Scientist: How does an antibody grip a surface where small hydrophobic side chains lie among charges of both signs? That is the problem at this site on 5-hydroxyisourate hydrolase, which spans strands, loops and a helix.

Target: MSTLSTHILDISTGRPAQGVKIALEREGALVARGVTDDNGRIGELGAGTLAPGRYRLCAEIGEWFAASGRETLYLSAQIDFVIREAAGEHYHLPFLISPGGWSTYRGS

Starting antibody Fv: VH: QVQLQESGPGLVKPSQTLSLTCSFSGFSLSTSGNAVGWIRQPSGKGLEWLAHINDNGVTFYNPSLKSRLTISKDTSKNQVSLKITSVTAADTAVYFCAHDVIAYYYFDYWGQGTLVTVSS VL: DIQMTQSTSSLSASVGDRVTITCRASQSIFSFVNWYQQKPGKAVKLLIYYDDKLQSGVPSRFSGSGSGTDYTLTISSLQQEDFATYFCQQAKDGLFTFGQGTKLEIK

Backbone model:
Amino acid sequence: MSTLSTHILDISTGRPAQGVKIALEREGALVARGVTDDNGRIGELGAGTLAPGRYRLCAEIGEWFAASGRETLYLSAQIDFVIREAAGEHYHLPFLISPGGWSTYRGS
Amino acid sequence: QVQLQESGPGLVKPSQTLSLTCSFSGFSLSTSGNAVGWIRQPSGKGLEWLAHINDNGVTFYNPSLKSRLTISKDTSKNQVSLKITSVTAADTAVYFCAHDVIAYYYFDYWGQGTLVTVSS
Amino acid sequence: DIQMTQSTSSLSASVGDRVTITCRASQSIFSFVNWYQQKPGKAVKLLIYYDDKLQSGVPSRFSGSGSGTDYTLTISSLQQEDFATYFCQQAKDGLFTFGQGTKLEIK
Repeated sequence: MSTLSTHILDISTGRPAQGVKIALEREGALVARGVTDDNGRIGELGAGTLAPGRYRLCAEIGEWFAASGRETLYLSAQIDFVIREAAGEHYHLPFLISPGGWSTYRGS
Repeated sequence: QVQLQESGPGLVKPSQTLSLTCSFSGFSLSTSGNAVGWIRQPSGKGLEWLAHINDNGVTFYNPSLKSRLTISKDTSKNQVSLKITSVTAADTAVYFCAHDVIAYYYFDYWGQGTLVTVSS
Repeated sequence: DIQMTQSTSSLSASVGDRVTITCRASQSIFSFVNWYQQKPGKAVKLLIYYDDKLQSGVPSRFSGSGSGTDYTLTISSLQQEDFATYFCQQAKDGLFTFGQGTKLEIK
């Protein structure tokens, strides 16, 4: 079973994004949820129970920017990825966010 | 230690403006990630959220009451104010202010509440 | 519009009972439900946040569970001081919504 973590950094301020709601779906069904901590992190989403399959990691960034009074066109940021048949891997999929855009990469 | 206390007029006549003040200590509304919200409770009824204001000045209002509500802060006095215009008997309630950390979306500390009666 | 429904307005129980209070959220994978306790003449107290996380200083006999639309607050062994009204709450887009409350009374 694989594990997943995320980290959300607001690159417009250089600070972590505390309080971002996160959801993880597998094959269209919710499998885990969390809220980023004061370092913008969720250390383990899904508690070491992620089977192989097609996943979507969703971050509700629009609501988060609205709480800080910043306009954005983005309602959410979503990462579609696959977990393959491999022995116990850890996936780190961070979000780099700003009002004008967002990105991700596979960290380690 | 976070503490909040409401103050208000006790009695308000119909059609007038109700003004409430929340005085707090143990946090700041200047640059610290804090918010204050207002919630009311009519006698024998449930809790109804009214509004909240973040330390960055962003405000949110209950959509069903938005046209009658104004929330503001005085950061130097550690106070948040709520005004409700054109009150009726339906606005008779106990009014609470409460603390929230911005984007956490739960009220971790509440005041004791203040009763406001709308009557002629 | 977010809606929170507590279908049971009052519930009778005895000290030592296991009590379950339910709350239905209208929907959303981002619906995180919080639970509050209110006693007459007292400040409202946060018990549970984000579905199942216990607020500091709250006794461990309180627990929360649920996901999707159905959420519960459980008191594993009811104490005299637990007779109160309990509210669920969630928020979306900066808007807060409370359930109508469940009053827990002594049998």

Colleague: All the structures and binding effects we discuss are computed predictions, not measurements. Numbering runs sequentially along each chain. HC and LC mark the antibody's heavy and light chains, and unmarked residues are the target's. Each step edits the incumbent, the best design so far.

Scientist: What comes of LC F to W at position 30, Y to E at position 50 and K to E at position 92?

Colleague: They are predicted to weaken binding greatly. LC F30, in CDR-L1, lies against K21, I22, A23, C58 and E60, LC Y50 covers V35, and LC K92 forms a salt bridge with E60. The variant has no reliable pose, but replacing that bridge with facing acids plausibly hurts.

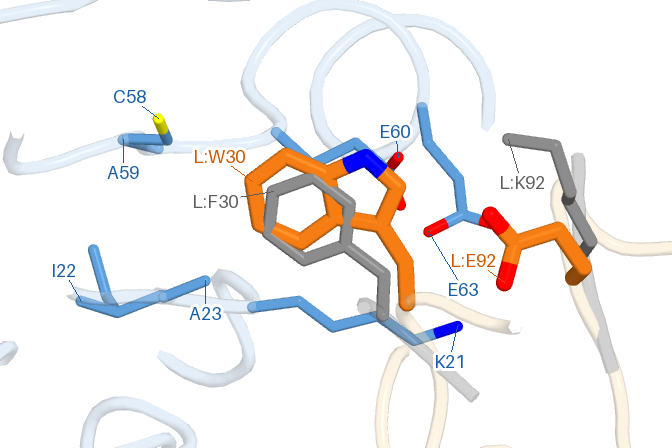
LC F to W at position 30 and K to E at position 92 are overlaid on the earlier pose near A23 and E60, with old side chains gray, new ones orange and target residues blue. These views use one predicted model apiece and draw its polar contacts as dashes; the text counts only contacts that most of the models share.

Scientist: And LC F to W at position 30, F to E at position 32 and A to D at position 91?

Colleague: That variant is predicted to bind far more weakly. LC F32 spreads over K21, R33, G34 and V35, while the LC A91 backbone hydrogen-bonds to K21. The new contacts are uncertain, though glutamate seems a poor substitute for a ring lying across strands.

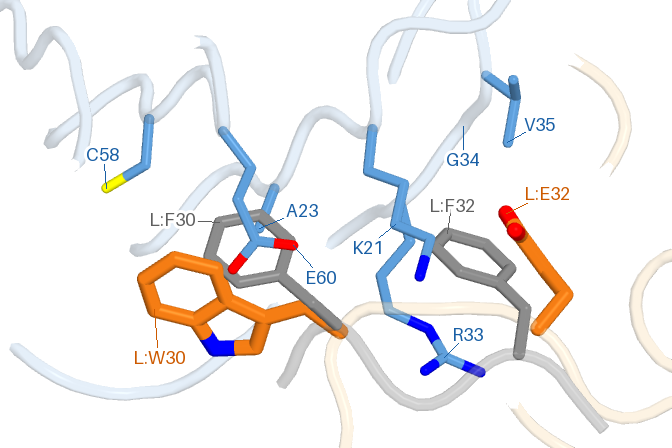
LC F to W at position 30 and F to E at position 32 are overlaid on the earlier pose beside K21 and V35.

Scientist: What about HC V to W at position 58 and Y to R at position 104, with LC Y to L at position 50?

Colleague: These are predicted to impair binding severely. HC V58, in CDR-H2, grazes A66, S68 and G69, and HC Y104, in CDR-H3, hydrogen-bonds to Q18. Tryptophan might crowd the helix end, but no dependable structure shows it.

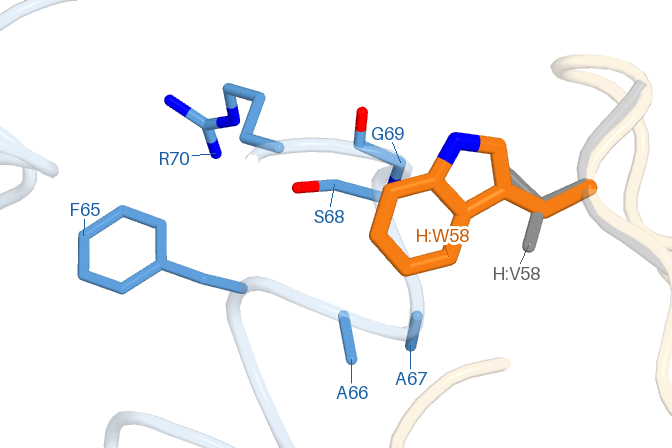
HC V to W at position 58 is superimposed on the earlier pose near A66, S68 and G69.

Scientist: Suppose LC takes F to Y at position 30 and A to D at position 91.

Colleague: Binding is predicted to weaken sharply, and the pose is unresolved. A hydroxyl near A23 or a carboxylate near E63 could be costly, since polar groups give up water on entering an interface.

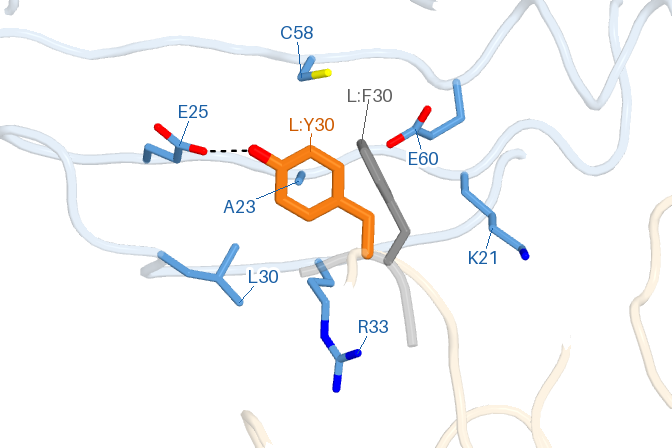
LC F to Y at position 30 appears with K21, A23 and C58.

Scientist: How about HC F to N at position 60 with LC A to L at position 91?

Colleague: The pair is predicted to impair binding greatly. HC F60 only brushes A66, and LC A91, in CDR-L3, holds K21 through backbone atoms that leucine also has. Those contacts don't explain the loss, and the variant cannot be placed reliably.

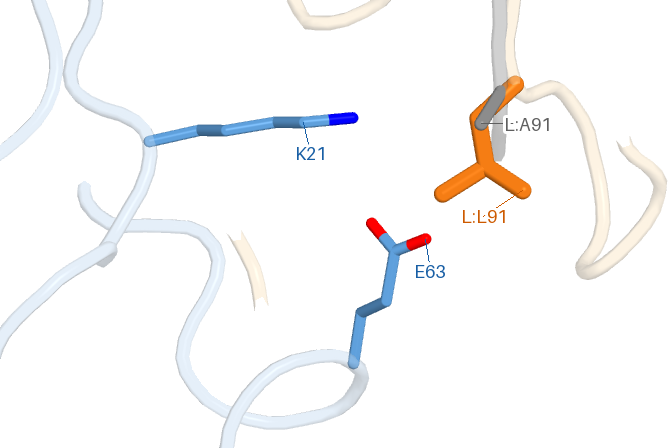
LC A to L at position 91 is shown beside K21 and E63.

Scientist: And HC Y to L at position 105, with LC Y to K at position 50 and D to K at position 51?

Colleague: This design is predicted to bind much more weakly. HC Y105 rests against K21 and E63, and LC D51 pairs with R33. The new arrangement is unknown, but lysines in CDR-L2 could turn attraction to R33 into repulsion.

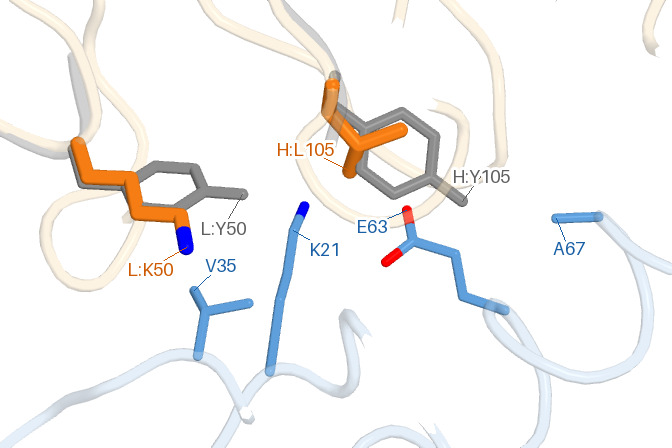
HC Y to L at position 105 and LC Y to K at position 50 are overlaid on the earlier pose near K21, V35 and E63.

Scientist: What about HC Y to K at position 104, with LC A to W at position 91 and K to R at position 92?

Colleague: Together they are predicted to strengthen binding greatly, making a new incumbent. HC K104 gives up the Q18 hydrogen bond but stays against that residue and forms a salt bridge with D38. LC W91 keeps its backbone bond and adds packing against E63 and A67. LC R92 bridges E60 and E63, despite the like charge of K21 nearby, while HC A103 loses its packing against G19. Better charge pairing may contribute, though no edit is isolated.

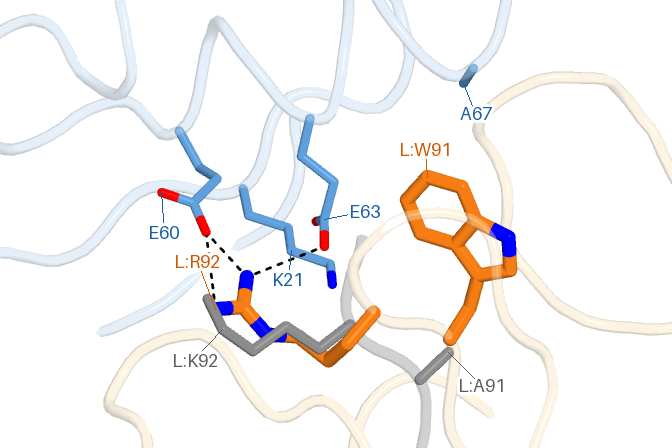
LC K to R at position 92 and A to W at position 91 appear with K21, E60, E63 and A67.

Scientist: From there, take HC V to L at position 58 and F to V at position 60, with LC F to N at position 32.

Colleague: They are predicted to weaken binding markedly. In the incumbent, HC V58 meets G69 and HC F60 covers A66 and A67. No trustworthy pose emerges, but removing rings from both the helix and strand contacts probably sacrifices packing.

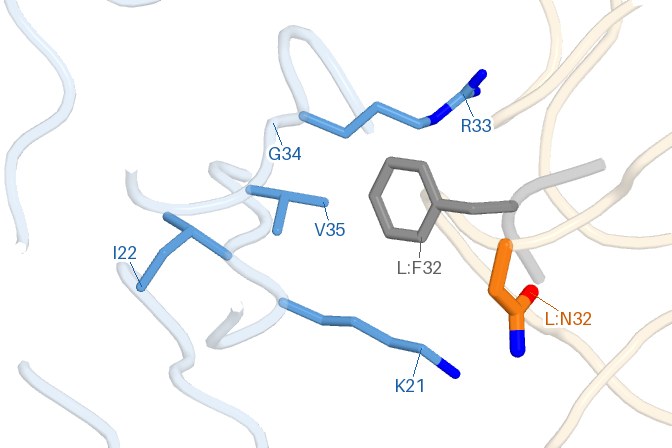
LC F to N at position 32 is drawn with K21, R33, G34 and V35.

Scientist: And LC F to P at position 32, Y to W at position 50 and R to G at position 92?

Colleague: The result is predicted to bind far more weakly, with uncertain geometry. Glycine cannot make the LC R92 salt bridges, and proline may distort CDR-L1 while removing its cover over R33 through V35.

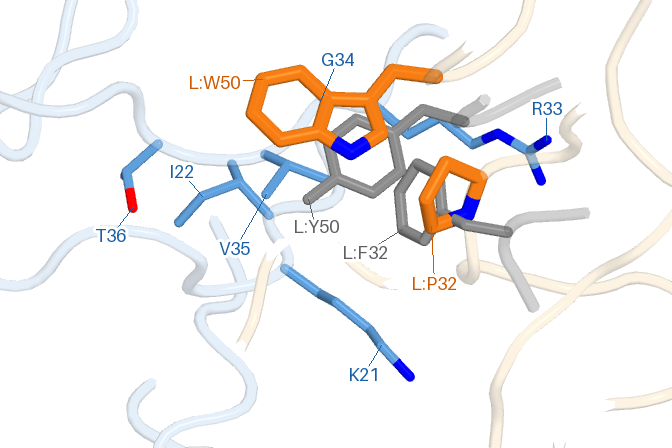
LC F to P at position 32 and Y to W at position 50 appear near R33 and V35.

Scientist: What of HC Y to T at position 105, with LC F to E at position 32 and Y to I at position 50?

Colleague: The set is predicted to impair binding heavily. Threonine is probably too short to copy the hydrogen bond from HC Y105 to the G19 backbone, though the new contacts are unclear. Every replacement of LC F32 accompanies a large predicted loss, always alongside other edits.

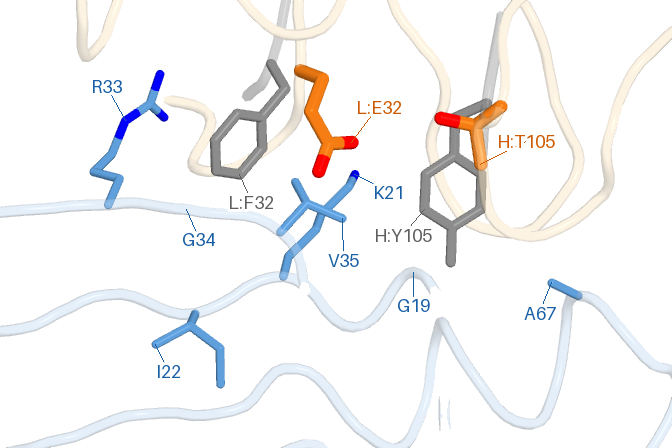
LC F to E at position 32 and HC Y to T at position 105 are overlaid on the earlier pose by G19, K21 and V35.

Scientist: Consider LC F to Y at position 30, S to N at position 31 and W to E at position 91.

Colleague: Binding is predicted to weaken greatly. The LC S31 backbone holds R33, and LC W91 leans on E63 and A67. Without a credible pose, I can only suggest that E63 repels the glutamate or that the tyrosine hydroxyl fits poorly.

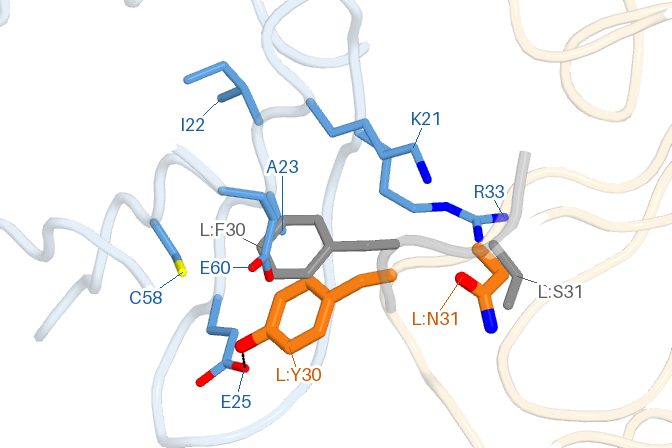
LC F to Y at position 30 and S to N at position 31 are shown with A23, R33 and E60.

Scientist: And HC I to V at position 102 and A to S at position 103, with LC S to D at position 31?

Colleague: They are predicted to impair binding substantially. HC V102 remains marginal and HC S103 gains packing against G19, but LC D31 loses the backbone bond to R33. Elsewhere, HC Y105 lets go of G19 and K21, and LC R92 loses its E63 bridge, so the cost may be spread across the interface.

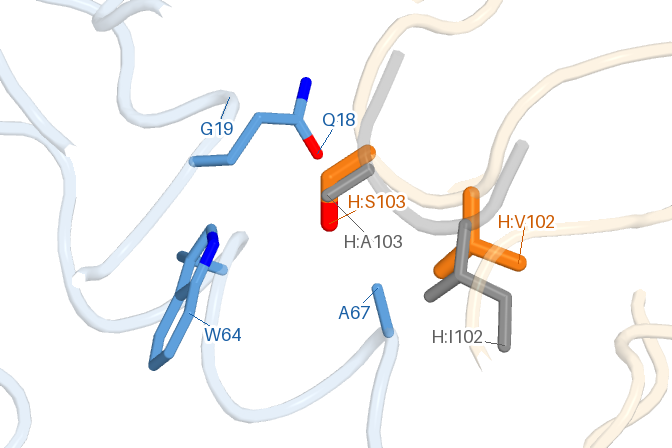
HC A to S at position 103 and I to V at position 102 appear with Q18, G19, W64 and A67.

Scientist: How about HC D to T at position 100 and I to V at position 102, with LC I to K at position 29?

Colleague: This variant is predicted to bind far more tightly and becomes the incumbent. LC K29 keeps isoleucine's packing against A23 and L30 and adds a salt bridge to E25, although the backbone bond to R33 drops out here. Lysine's hydrocarbon stem and charged tip seem suited to that mixed patch. HC V102 now sits against A67 and S68, while HC T100, like the aspartate before it, makes no steady contact. Credit remains shared.

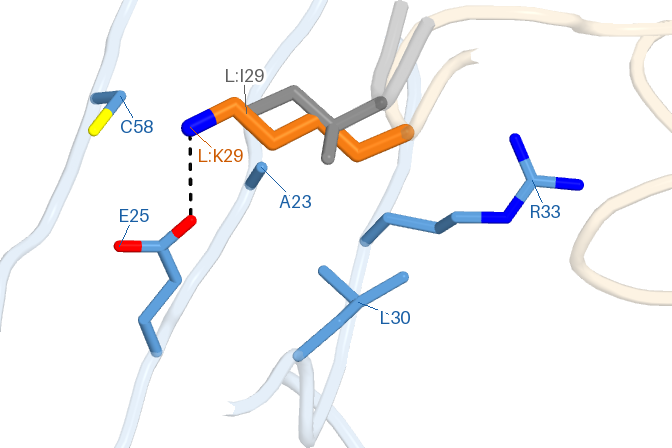
LC I to K at position 29 is drawn beside A23, E25 and L30.

Scientist: What if LC then takes K to F at position 29 and S to D at position 31?

Colleague: Predicted binding is essentially unchanged, so the incumbent stays. LC F29 trades the salt bridge for packing against E25 and a backbone bond to R33, perhaps an even exchange. LC D31 keeps its own R33 bond this time, so aspartate there need not break it.

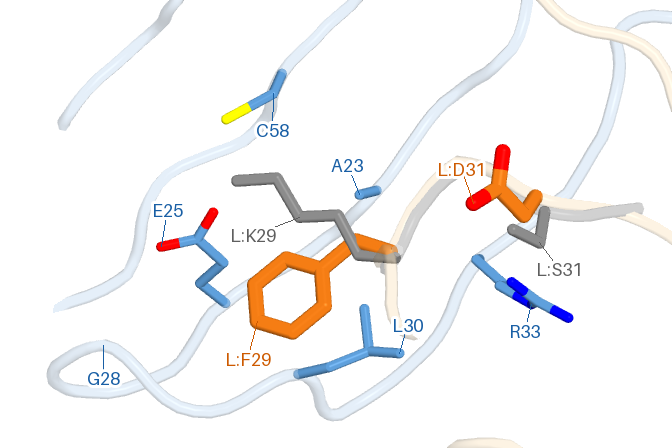
LC K to F at position 29 and S to D at position 31 appear with E25, L30 and R33.

Scientist: And HC F to L at position 60 with LC Y to V at position 50?

Colleague: These are predicted to weaken binding. HC L60 only skims A67, where the phenylalanine packs, while LC V50 still meets V35. Smaller side chains may cover less surface, although HC Y105 also shifts from A67 toward G19 and K21.

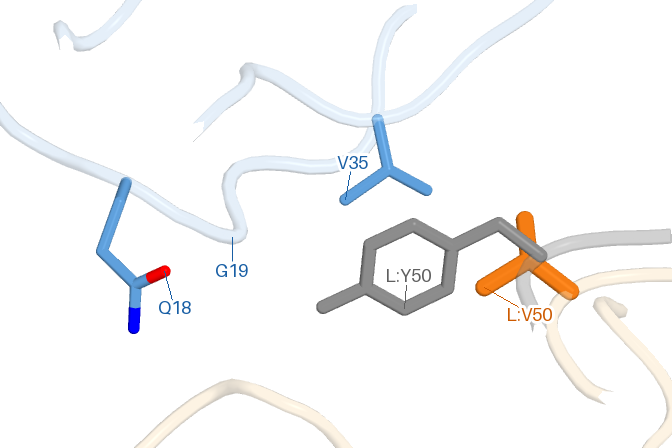
LC Y to V at position 50 is shown with Q18, G19 and V35.

Scientist: What about HC A to V at position 103 and K to E at position 104, with LC F to R at position 30?

Colleague: That design is predicted to bind more weakly. LC R30 gains salt bridges to E60 and E63 but loses the ring's packing across K21, I22 and A23. HC E104 hydrogen-bonds to Q18 but forfeits the D38 bridge, and HC V103 reaches W64. The gains apparently fail to repay the losses.

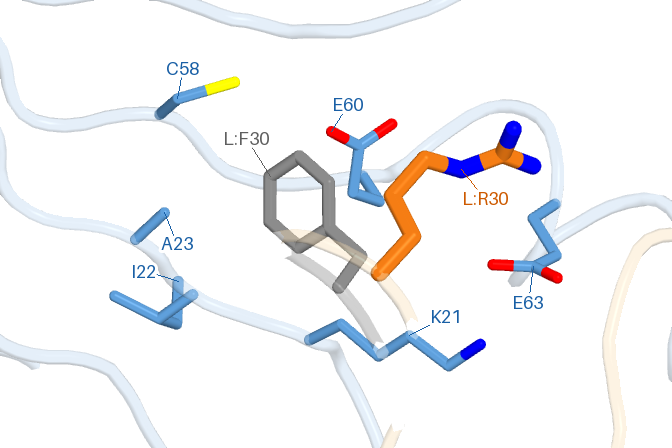
LC F to R at position 30 appears among K21, A23, E60 and E63.

Scientist: And LC W to S at position 91 with R to K at position 92?

Colleague: The pair is predicted to improve binding and is carried forward. LC S91 sheds packing against K21 but keeps the backbone bond. LC R92 by now only grazes K21 and E63, as does its replacement. HC A103 gains a backbone bond to Q18 and HC Y105 bonds to the G19 backbone, while LC F30 loses a backbone bond to K21. Less bulk in CDR-L3 may let CDR-H3 settle.

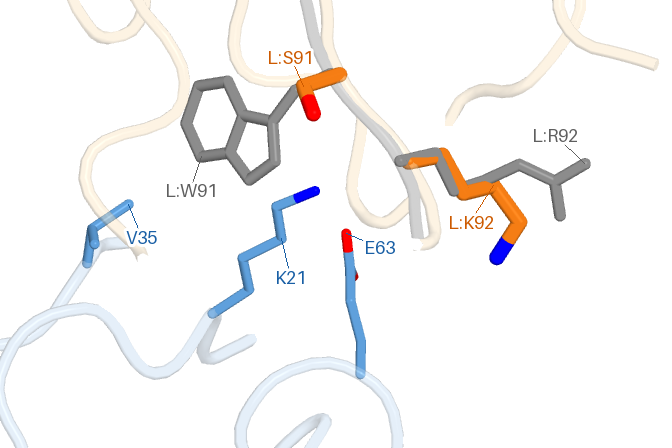
LC W to S at position 91 and R to K at position 92 are drawn near K21 and E63.

Scientist: Which design comes out best overall?

Colleague: That one, predicted to bind far more tightly than the start. It carries HC T100, HC V102, HC K104, LC K29 and LC S91, with LC K92 restored, and its modelled interface is confident.

Final Fv: VH: QVQLQESGPGLVKPSQTLSLTCSFSGFSLSTSGNAVGWIRQPSGKGLEWLAHINDNGVTFYNPSLKSRLTISKDTSKNQVSLKITSVTAADTAVYFCAHTVVAKYYFDYWGQGTLVTVSS VL: DIQMTQSTSSLSASVGDRVTITCRASQSKFSFVNWYQQKPGKAVKLLIYYDDKLQSGVPSRFSGSGSGTDYTLTISSLQQEDFATYFCQQSKDGLFTFGQGTKLEIK

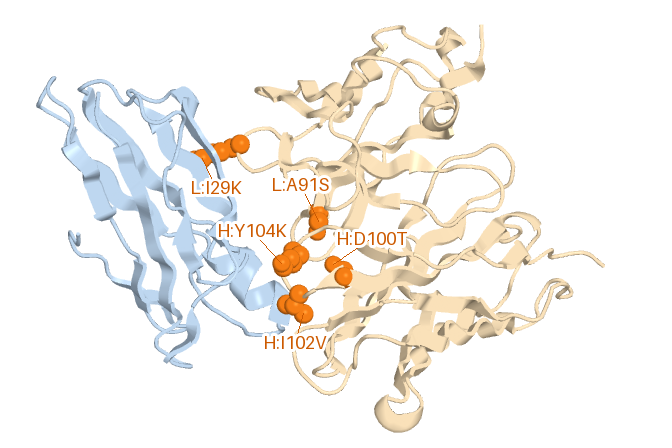
The whole complex shows the target in pale blue and the binder in pale orange, with side chains that differ from the start as orange spheres.

Scientist: So what does this target want from a binder?

Colleague: The predictions favor aromatic rings over the strands: LC F30 on K21 through A23, LC F32 on R33 through V35, LC Y50 on V35 and HC Y105 by G19 and K21. Around them, they favor complementary charges, with HC K104 at D38, LC D51 at R33 and LC K29 at E25, although phenylalanine also appears workable at that last position. The helix takes hydrophobic packing from HC F60 and HC V102, and its backbone takes hydrogen bonds from HC N54 and HC N56. At LC position 91, a small residue that preserves the backbone bond to K21 suffices.

They disfavor replacing those rings, reversing the charges facing D38 and R33, or adding acids at LC positions 91 and 92, near E60 and E63. Because the edits come in groups, each preference for a single position remains an inference.